The target is alpha-D-ribose 1-methylphosphonate 5-triphosphate synthase subunit PhnG, from Pseudomonadota.

Target sequence: MDTCDHLARAQWMSLLAQAEADELMRAMEAFAPALDGMTWLRPAQTGLYMLRGRVGGTGEQFNLGEVSVTRCSVQIGERIGHAWVRGGNRRHAELAACADALMQDINQRAHLQAHVVEPLRKSLTLRREAASRKAAASKVEFFTVVRGE

Starting binder: GEEELDDVYAYDFEDDSGIDDYLPLPYKIDGEWKYQLFKISPNEMYKVDDNGNETKLSKEQAKAVLKYAIYLLNQ

The two are predicted to dock like this:
């Protein structure tokens, strides 16, 4: 299989996290044998991810924002896969972590890219129109970080 | 003890694994989707490039990343 050979980890991890859970589950069915010998290093767990601030150094803290997320980490062979997925779907996070581990394996990468990641990318493109881009100041500050200035 | 280190941070879950979080964030620039990976250790955050190289973020930069992450994930 001849495919784009340098898909970045940031890209495939993001696509796995944004996938429809059922689509990811169906796509990963064919890869069940590749998961042989896996170990959960951090079993899927749902919790809150919070941003807190402190007013004027007075010691009083308050929440600036929060989101429900599910995290998972898996080891397959010598590779460790991670997932950080919004919401409470444990299986989504489990399979995303497994896919991340397999994508790091040069022997599996092209197959997963063709059968899992690229279909998810196409599905996301169809779902994701520009309507949700009412970005605030947070977007501007983030861009300075990614530009390195 | 609480110094400047408690101004802003993301809460972790109850986690006894010692494993860092890997937070992938998508963003759109000039009509094109791009992606950046961040590694989150206790009290530190790193920008991870496509080759796996890590650059430690300042406290202000880490705050900006977390603010954007929370905004994005609550869309």
């Amino acid at each position: 299989m001849d495919t784009c050979d340098h898909l970045a980890r940031a890209q495939w991890m993001s696509l796995l996290a944004q996938a429809e859970a059922d689509e990811l589950m169906r796509a990963m069915e064919a890869f069940a044998p590749a998961l042989d010998g896996m170990t959960w290093l951090r079993p899927a767990q749902t919790g809150l991810y919070m941003l807190r601030g402190r007013v004027g150094g007075t010691g009083e803290q308050f929440n600036l924002g929060e989101v429900s997320v599910t995290r998972c980490s898996v080891q397959i062979g010598e590779r460790i896969g991670h997932a950080w997925v919004r919401g409470g779907n444990r299986r989504h996070a489990e399979l995303a972590a497994c896919a991340d581990a397999l994508m790091q394996d040069i022997n599996q990468r092209a197959h997963l890219q063709a059968h899992v990641v690229e279909p998810l990318r196409k599905s996301l493109t169809l779902r994701r129109e520009a309507a949700s881009r009412k970005a605030a100041a947070s977007k501007v500050e983030f861009f300075t970080v990614v530009r390195g200035e | 003890g609480e110094e400047e280190l408690d101004d802003v941070y993301a809460y972790d879950f109850e986690d006894d694994s010692g494993i860092d979080d890997y937070l992938p964030l998508p963003y759109k620039i000039d009509g094109e989707w791009k992606y950046q990976l961040f590694k989150i250790s206790p009290n530190e955050m790193y920008k991870v490039d496509d080759n796996g190289n890590e650059t430690k973020l300042s406290k202000e930069q880490a705050k900006a990343v977390l603010k954007y992450a929370i905004y994005l994930l609550n869309q």

All structures and outcomes here are computed predictions, and no affinity has been measured.

## Design 1: Y35R

Under Y35R, predicted affinity for the target falls sharply. In the starting binder, which is the incumbent, Y35 on the third strand lies against the target's helical residues A10, Q11 and S14. With arginine there, the complex cannot be modelled reliably. A flexible, charged chain may be a poor substitute for a flat ring on this surface.

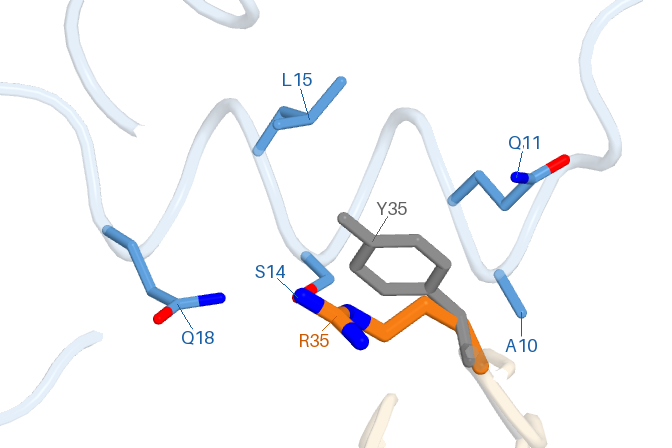
Y35R near target A10, Q11 and S14, with the old side chain gray, the new one orange and target residues blue. Only one of the repeated predictions is pictured each time, with dashes for its possible hydrogen bonds; a bond that most other predictions lack is treated as absent in the text.

## Design 2: L73Y

The L73Y variant is predicted to bind less strongly. Tyrosine, in the binder's second helix, keeps leucine's contacts with target V67, W84 and R86, including the backbone hydrogen bond to R86. Elsewhere, binder I29 loses target F143. The local contacts do not explain the decline, though the larger ring may fit less comfortably.

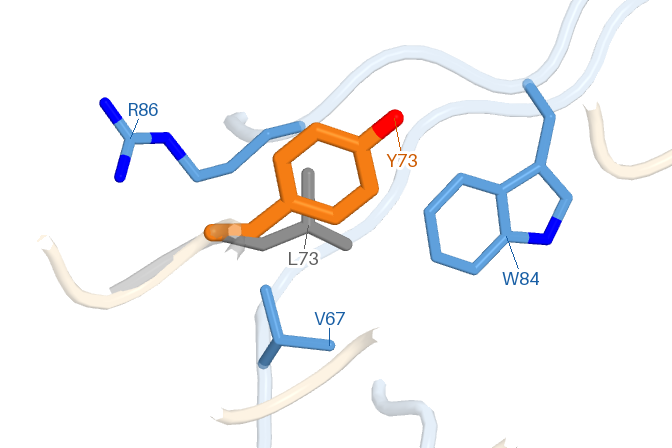
L73Y with target V67, W84 and R86.

## Design 3: D21A + Y71K

If you make D21A + Y71K, predicted binding stays about level. Binder D21, on the second strand, forms salt bridges with target R42 and R71 and touches W84; alanine retains only a touch on R71. Binder Y71 hydrogen-bonds to the target's K134 backbone, whereas lysine finds no lasting partner.

Binder I19 switches its backbone hydrogen bond from target R42 to R71, and binder I40 gains target Y49, which may offset the losses. The incumbent stays.

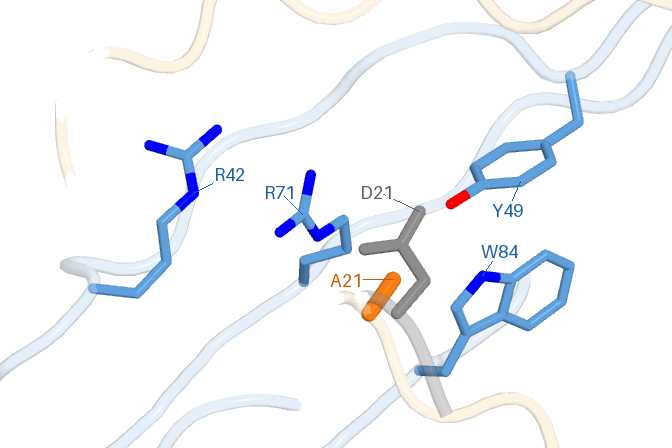
D21A with target R42, Y49, R71 and W84.

## Design 4: D7E + L25Q

Under D7E + L25Q, modelled affinity goes down. In the binder's first helix, D7 only grazes target R52, and glutamate does little more than brush L51, R52 and Q61. On the second strand, polar glutamine gives up L25's hydrophobic contact with target F142. Binder Y27, Q36 and K47 also lose contacts around target V145 and V146. Either mutation could be responsible.

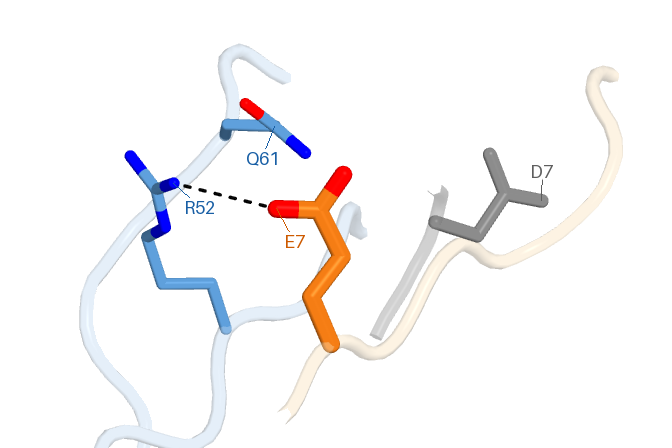
D7E near target R52 and Q61, with the old binder laid onto the new pose.

## Design 5: L25Y

The L25Y variant is expected to bind less strongly. Like glutamine, tyrosine fails to hold target F142, and binder I70 and N74 also lose their contacts with target E66. Both replacements tried here add a polar group, which may suit the position less well than leucine's plain hydrocarbon.

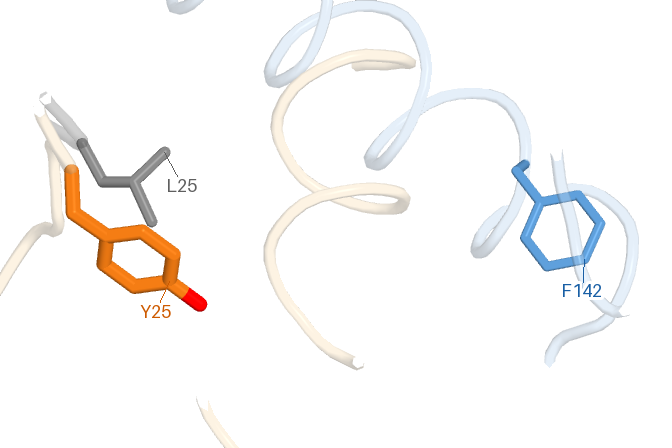
L25Y with target F142.

## Design 6: D7E + P26K

With D7E + P26K, predicted binding weakens. This time binder E7 forms a salt bridge with target R54 and a hydrogen bond to target Q61. On the second strand, P26 only skims target S14 and Q18, while lysine rests against Q18 and hydrogen-bonds to it.

However, lysine also brings positive charge close to target R128. That repulsion, or the loss of proline's rigidity, may outweigh the new bonds, although a cost from D7E cannot be excluded.

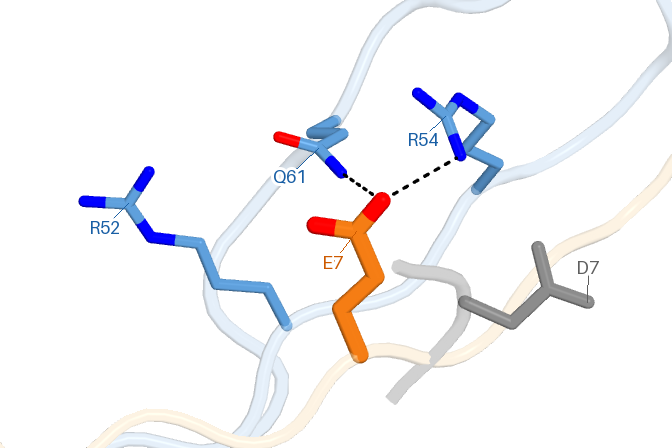
D7E with target R52, R54 and Q61.

## Design 7: Y11E + D21E

Under Y11E + D21E, computed affinity drops. On the binder's first strand, Y11 sits loosely by target L48, Y49 and M50; glutamate pairs its backbone with L48, touches M50 and forms a salt bridge with R52. Binder E21 keeps the bridge to target R71 and hydrogen-bonds to Y49, but loses R42 and W84.

Binder I19 also stops lying against target R42. Since losing D21's bridges is tolerated in design 3, that loss alone is an incomplete explanation.

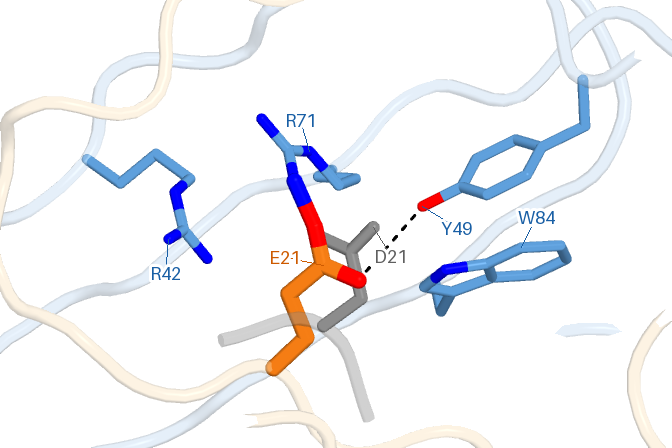
D21E with target R42, Y49, R71 and W84.

## Design 8: D15S + N74Y

The D15S + N74Y variant is predicted to bind more weakly. Binder D15, in a loop, forms salt bridges with target R42 and R71, while neutral serine merely brushes Q45 and R71. Binder E14 loses its backbone hydrogen bond to target Q45. In the second helix, Y74 keeps asparagine's hydrogen bond to the target's E66 backbone and also leans on that residue.

Removing an acid beside the arginines is a plausible cost, despite a new bridge from binder D6 to target R54, but it is not tested alone.

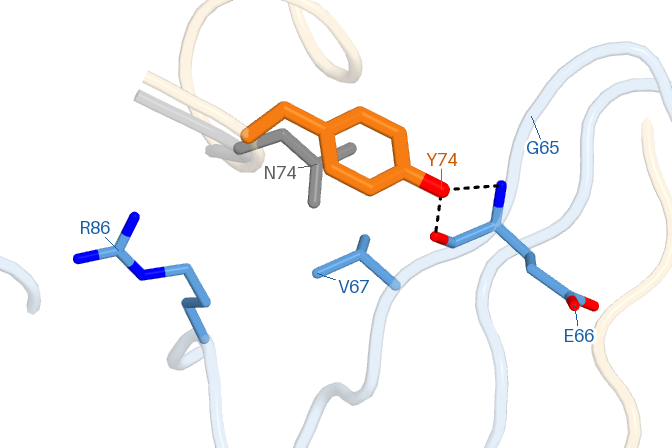
N74Y with target G65, E66, V67 and R86.

## Design 9: Y22W + L37K

If you make Y22W + L37K, predicted binding goes down steeply. In the incumbent, Y22 on the second strand rests on target H82, and L37 on the third covers target A10 and M13. The variant yields no trustworthy placement on the target. Tryptophan may be too bulky, or lysine may put charge on a hydrophobic patch; the two cannot be separated.

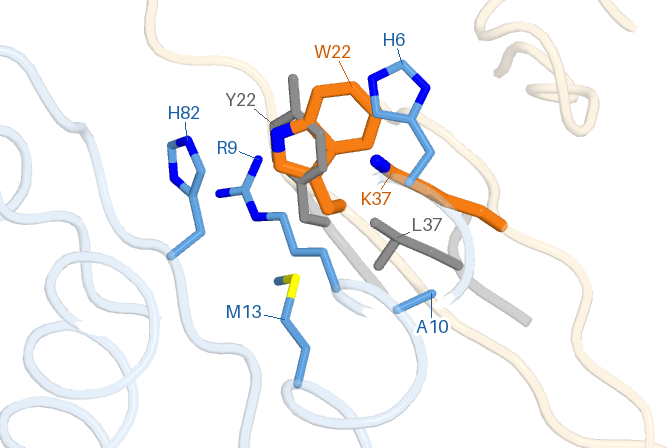
Y22W + L37K near target R9, A10, M13 and H82.

## Design 10: Q61E

Under Q61E, predicted affinity goes up. Binder Q61, in the second helix, touches target V145, whereas glutamate has no persistent partner. Binder L25 loses target F142, and binder Y27 loses F142 and F143.

These losses do not explain the gain, but they suggest that this grip on the target's C-terminal segment is dispensable. They also argue against the F142 contact alone explaining designs 4 and 5. Q61E is carried forward as the new incumbent.

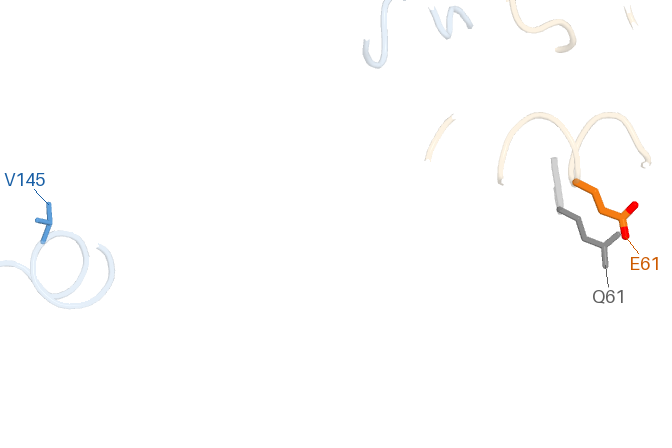
Q61E with target V145.

## Design 11: I19V

The I19V variant is predicted to bind far less strongly. From its loop, binder I19 reaches target L41, R42 and S73. Valine keeps L41 and R42, including the backbone hydrogen bond to R42, but no longer reaches S73. So large a penalty for one carbon suggests that this spot needs to be filled closely.

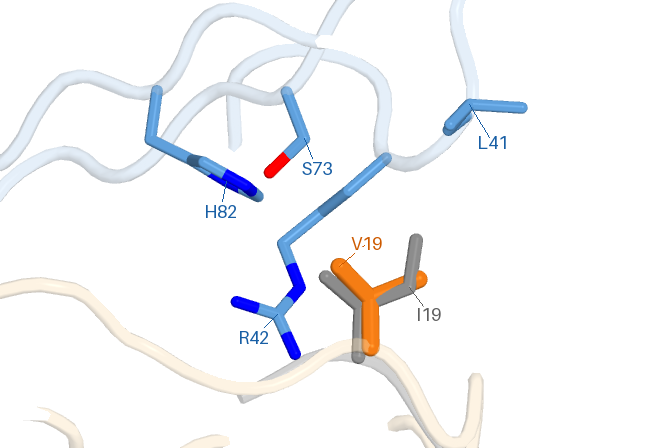
I19V with target L41, R42, S73 and H82.

## Design 12: Y22D + W33S

With Y22D + W33S, modelled binding falls a long way. Binder D22 still touches target H82 and adds a salt bridge with R9. On the third strand, small serine loses the contact that W33's ring makes with target R128.

Elsewhere, binder D15 loses its bridge to target R71, I19 loses S73 and Y35 loses Q11. The new charge pair apparently cannot make up for removing both rings and loosening these contacts.

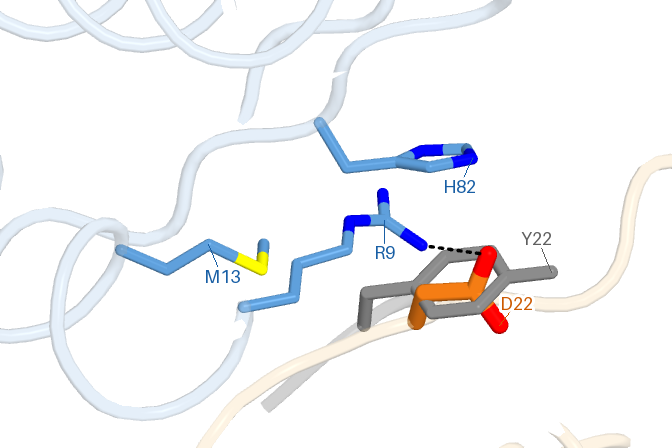
Y22D with target R9, M13 and H82.

## Design 13: D12I

Under D12I, expected affinity declines. Binder D12, on the first strand, lies against target L48 and pairs with its backbone. Isoleucine keeps the pairing but contacts Y49 instead, and the binder shifts on the target.

Binder F13 loses target Q45 and I70 loses E66, while L25 and Y27 regain the C-terminal contacts shed in design 10. The branched side chain may force a less favorable seating.

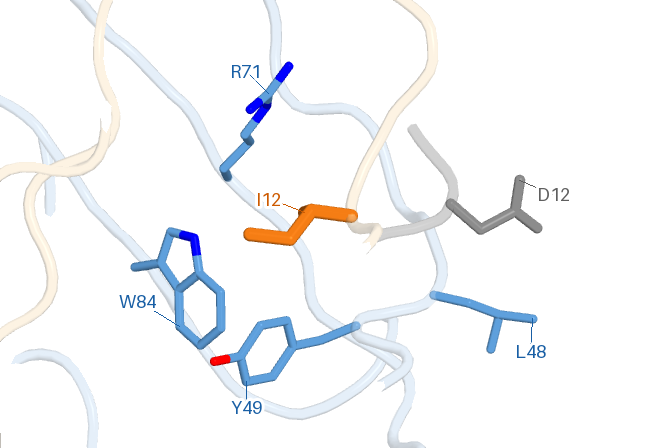
D12I near target L48, Y49, R71 and W84, with the old binder laid onto the new pose.

## Design 14: L23M + F38Y

The L23M + F38Y variant is expected to bind much more strongly. On the binder's second strand, methionine rests on target W84, as leucine does. On the third, neither the incumbent's F38 nor the new tyrosine keeps up a target contact. Binder D15 gains a salt bridge with target R42 that the incumbent lacks.

Flexible methionine may fit the indole ring better, or tyrosine may help the binder's fold, but the contacts hardly account for so large a gain. Both mutations join Q61E in the new incumbent.

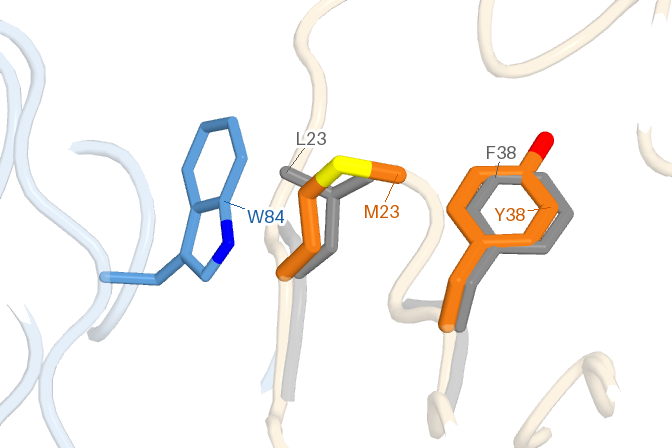
L23M + F38Y with target W84.

## Design 15: S17N + P24L

If you make S17N + P24L, predicted binding deteriorates sharply. In the incumbent, loop residue S17 only grazes target L41 and R42, while P24 on the second strand nestles against target M13 and S14. No dependable complex emerges for the variant. Leucine may crowd the target helix or remove a useful backbone constraint, though S17N could also contribute.

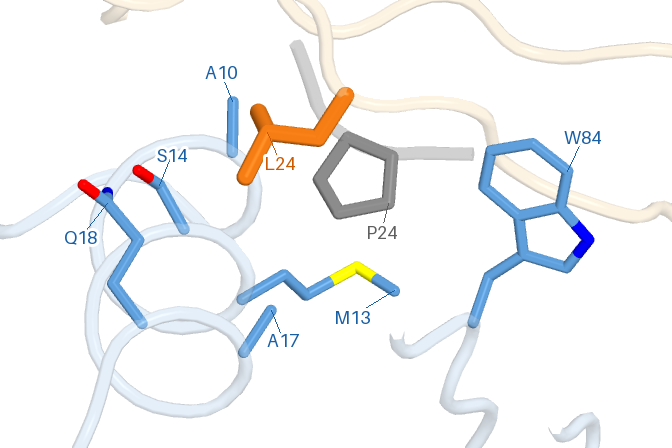
P24L near target A10, M13, S14 and W84.

## Design 16: E4A + Y22D

Under E4A + Y22D, computed affinity drops substantially. Alanine loses the contact between E4, in the binder's first helix, and target G57. Binder D22 again touches target H82 and forms a salt bridge with R9, and binder I19 again loses target S73. Binder F13 and D21 also lose contacts with target Y49.

The similarity to design 12 points to Y22D as a liability, although it is never tested alone.

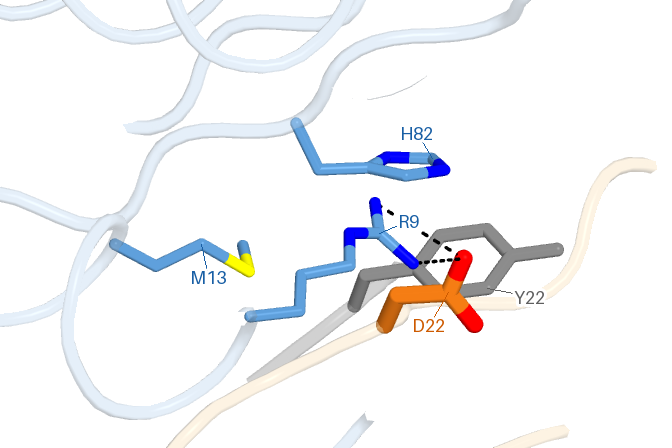
Y22D alongside target R9, M13 and H82.

## Design 17: P26Y + Q36S

The P26Y + Q36S variant is expected to bind less strongly. Binder P26 only skims target S14, Q18 and R128, while tyrosine settles against S14 and Q18. On the third strand, serine brushes target A10 just as Q36 does. As in design 6, more contact at position 26 accompanies a worse prediction, so proline may matter for the binder's shape. Q36S remains a possible contributor.

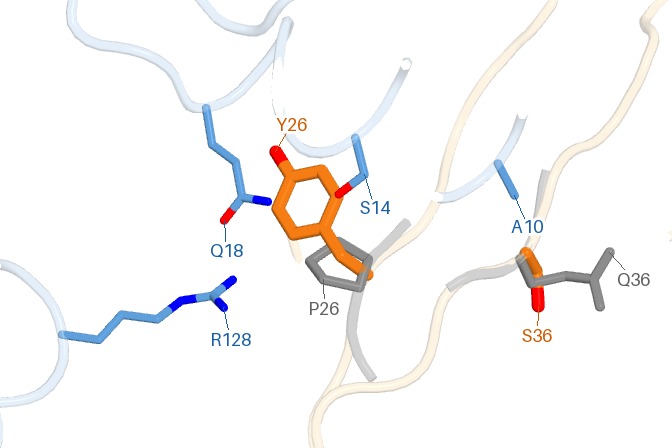
P26Y + Q36S with target A10, S14, Q18 and R128.

## The final design

The best overall is design 14, carrying L23M + F38Y + Q61E. It has a confidently modelled interface and is predicted to bind far more strongly than the starting binder.

Final sequence: GEEELDDVYAYDFEDDSGIDDYMPLPYKIDGEWKYQLYKISPNEMYKVDDNGNETKLSKEEAKAVLKYAIYLLNQ

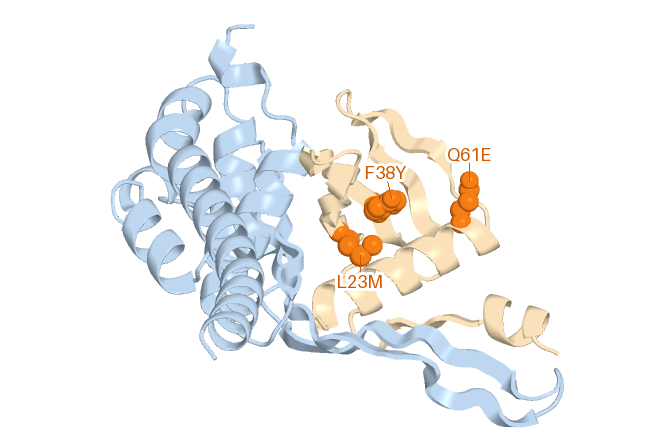
The final complex, with the target pale blue, the binder pale orange and side chains that differ from the start as orange spheres.

## What the target wants

The predictions favor a binder that covers the target's sheet and neighboring helix. Binder A10 and D12 pair their backbones with target M50 and L48, and aromatic F13 lies across T46, G47, Y49, V69 and R71. Acidic D15 and D21 meet target R42 and R71, though D21 appears negotiable. Position 19 favors isoleucine, which reaches target S73.

Target W84 is flanked by aliphatic binder M23 and L73, and target H82 takes binder Y22. Along the target helix at A10 to S14, the favored set is compact P24, aromatic Y35 and hydrophobic L37, while W33 meets target R128. The predictions also favor E61 and, together with M23, Y38, although neither holds the target directly.

The clearest things to avoid are shortening I19, putting arginine at 35, and placing tyrosine at 25 or 73 or isoleucine at 12. Paired mutations also caution against replacing Y22, P24 or P26, removing D15's charge, or putting lysine near target A10, M13 or R128. Extra salt bridges and a tighter grip on the target's C-terminal segment do not reliably improve predicted binding.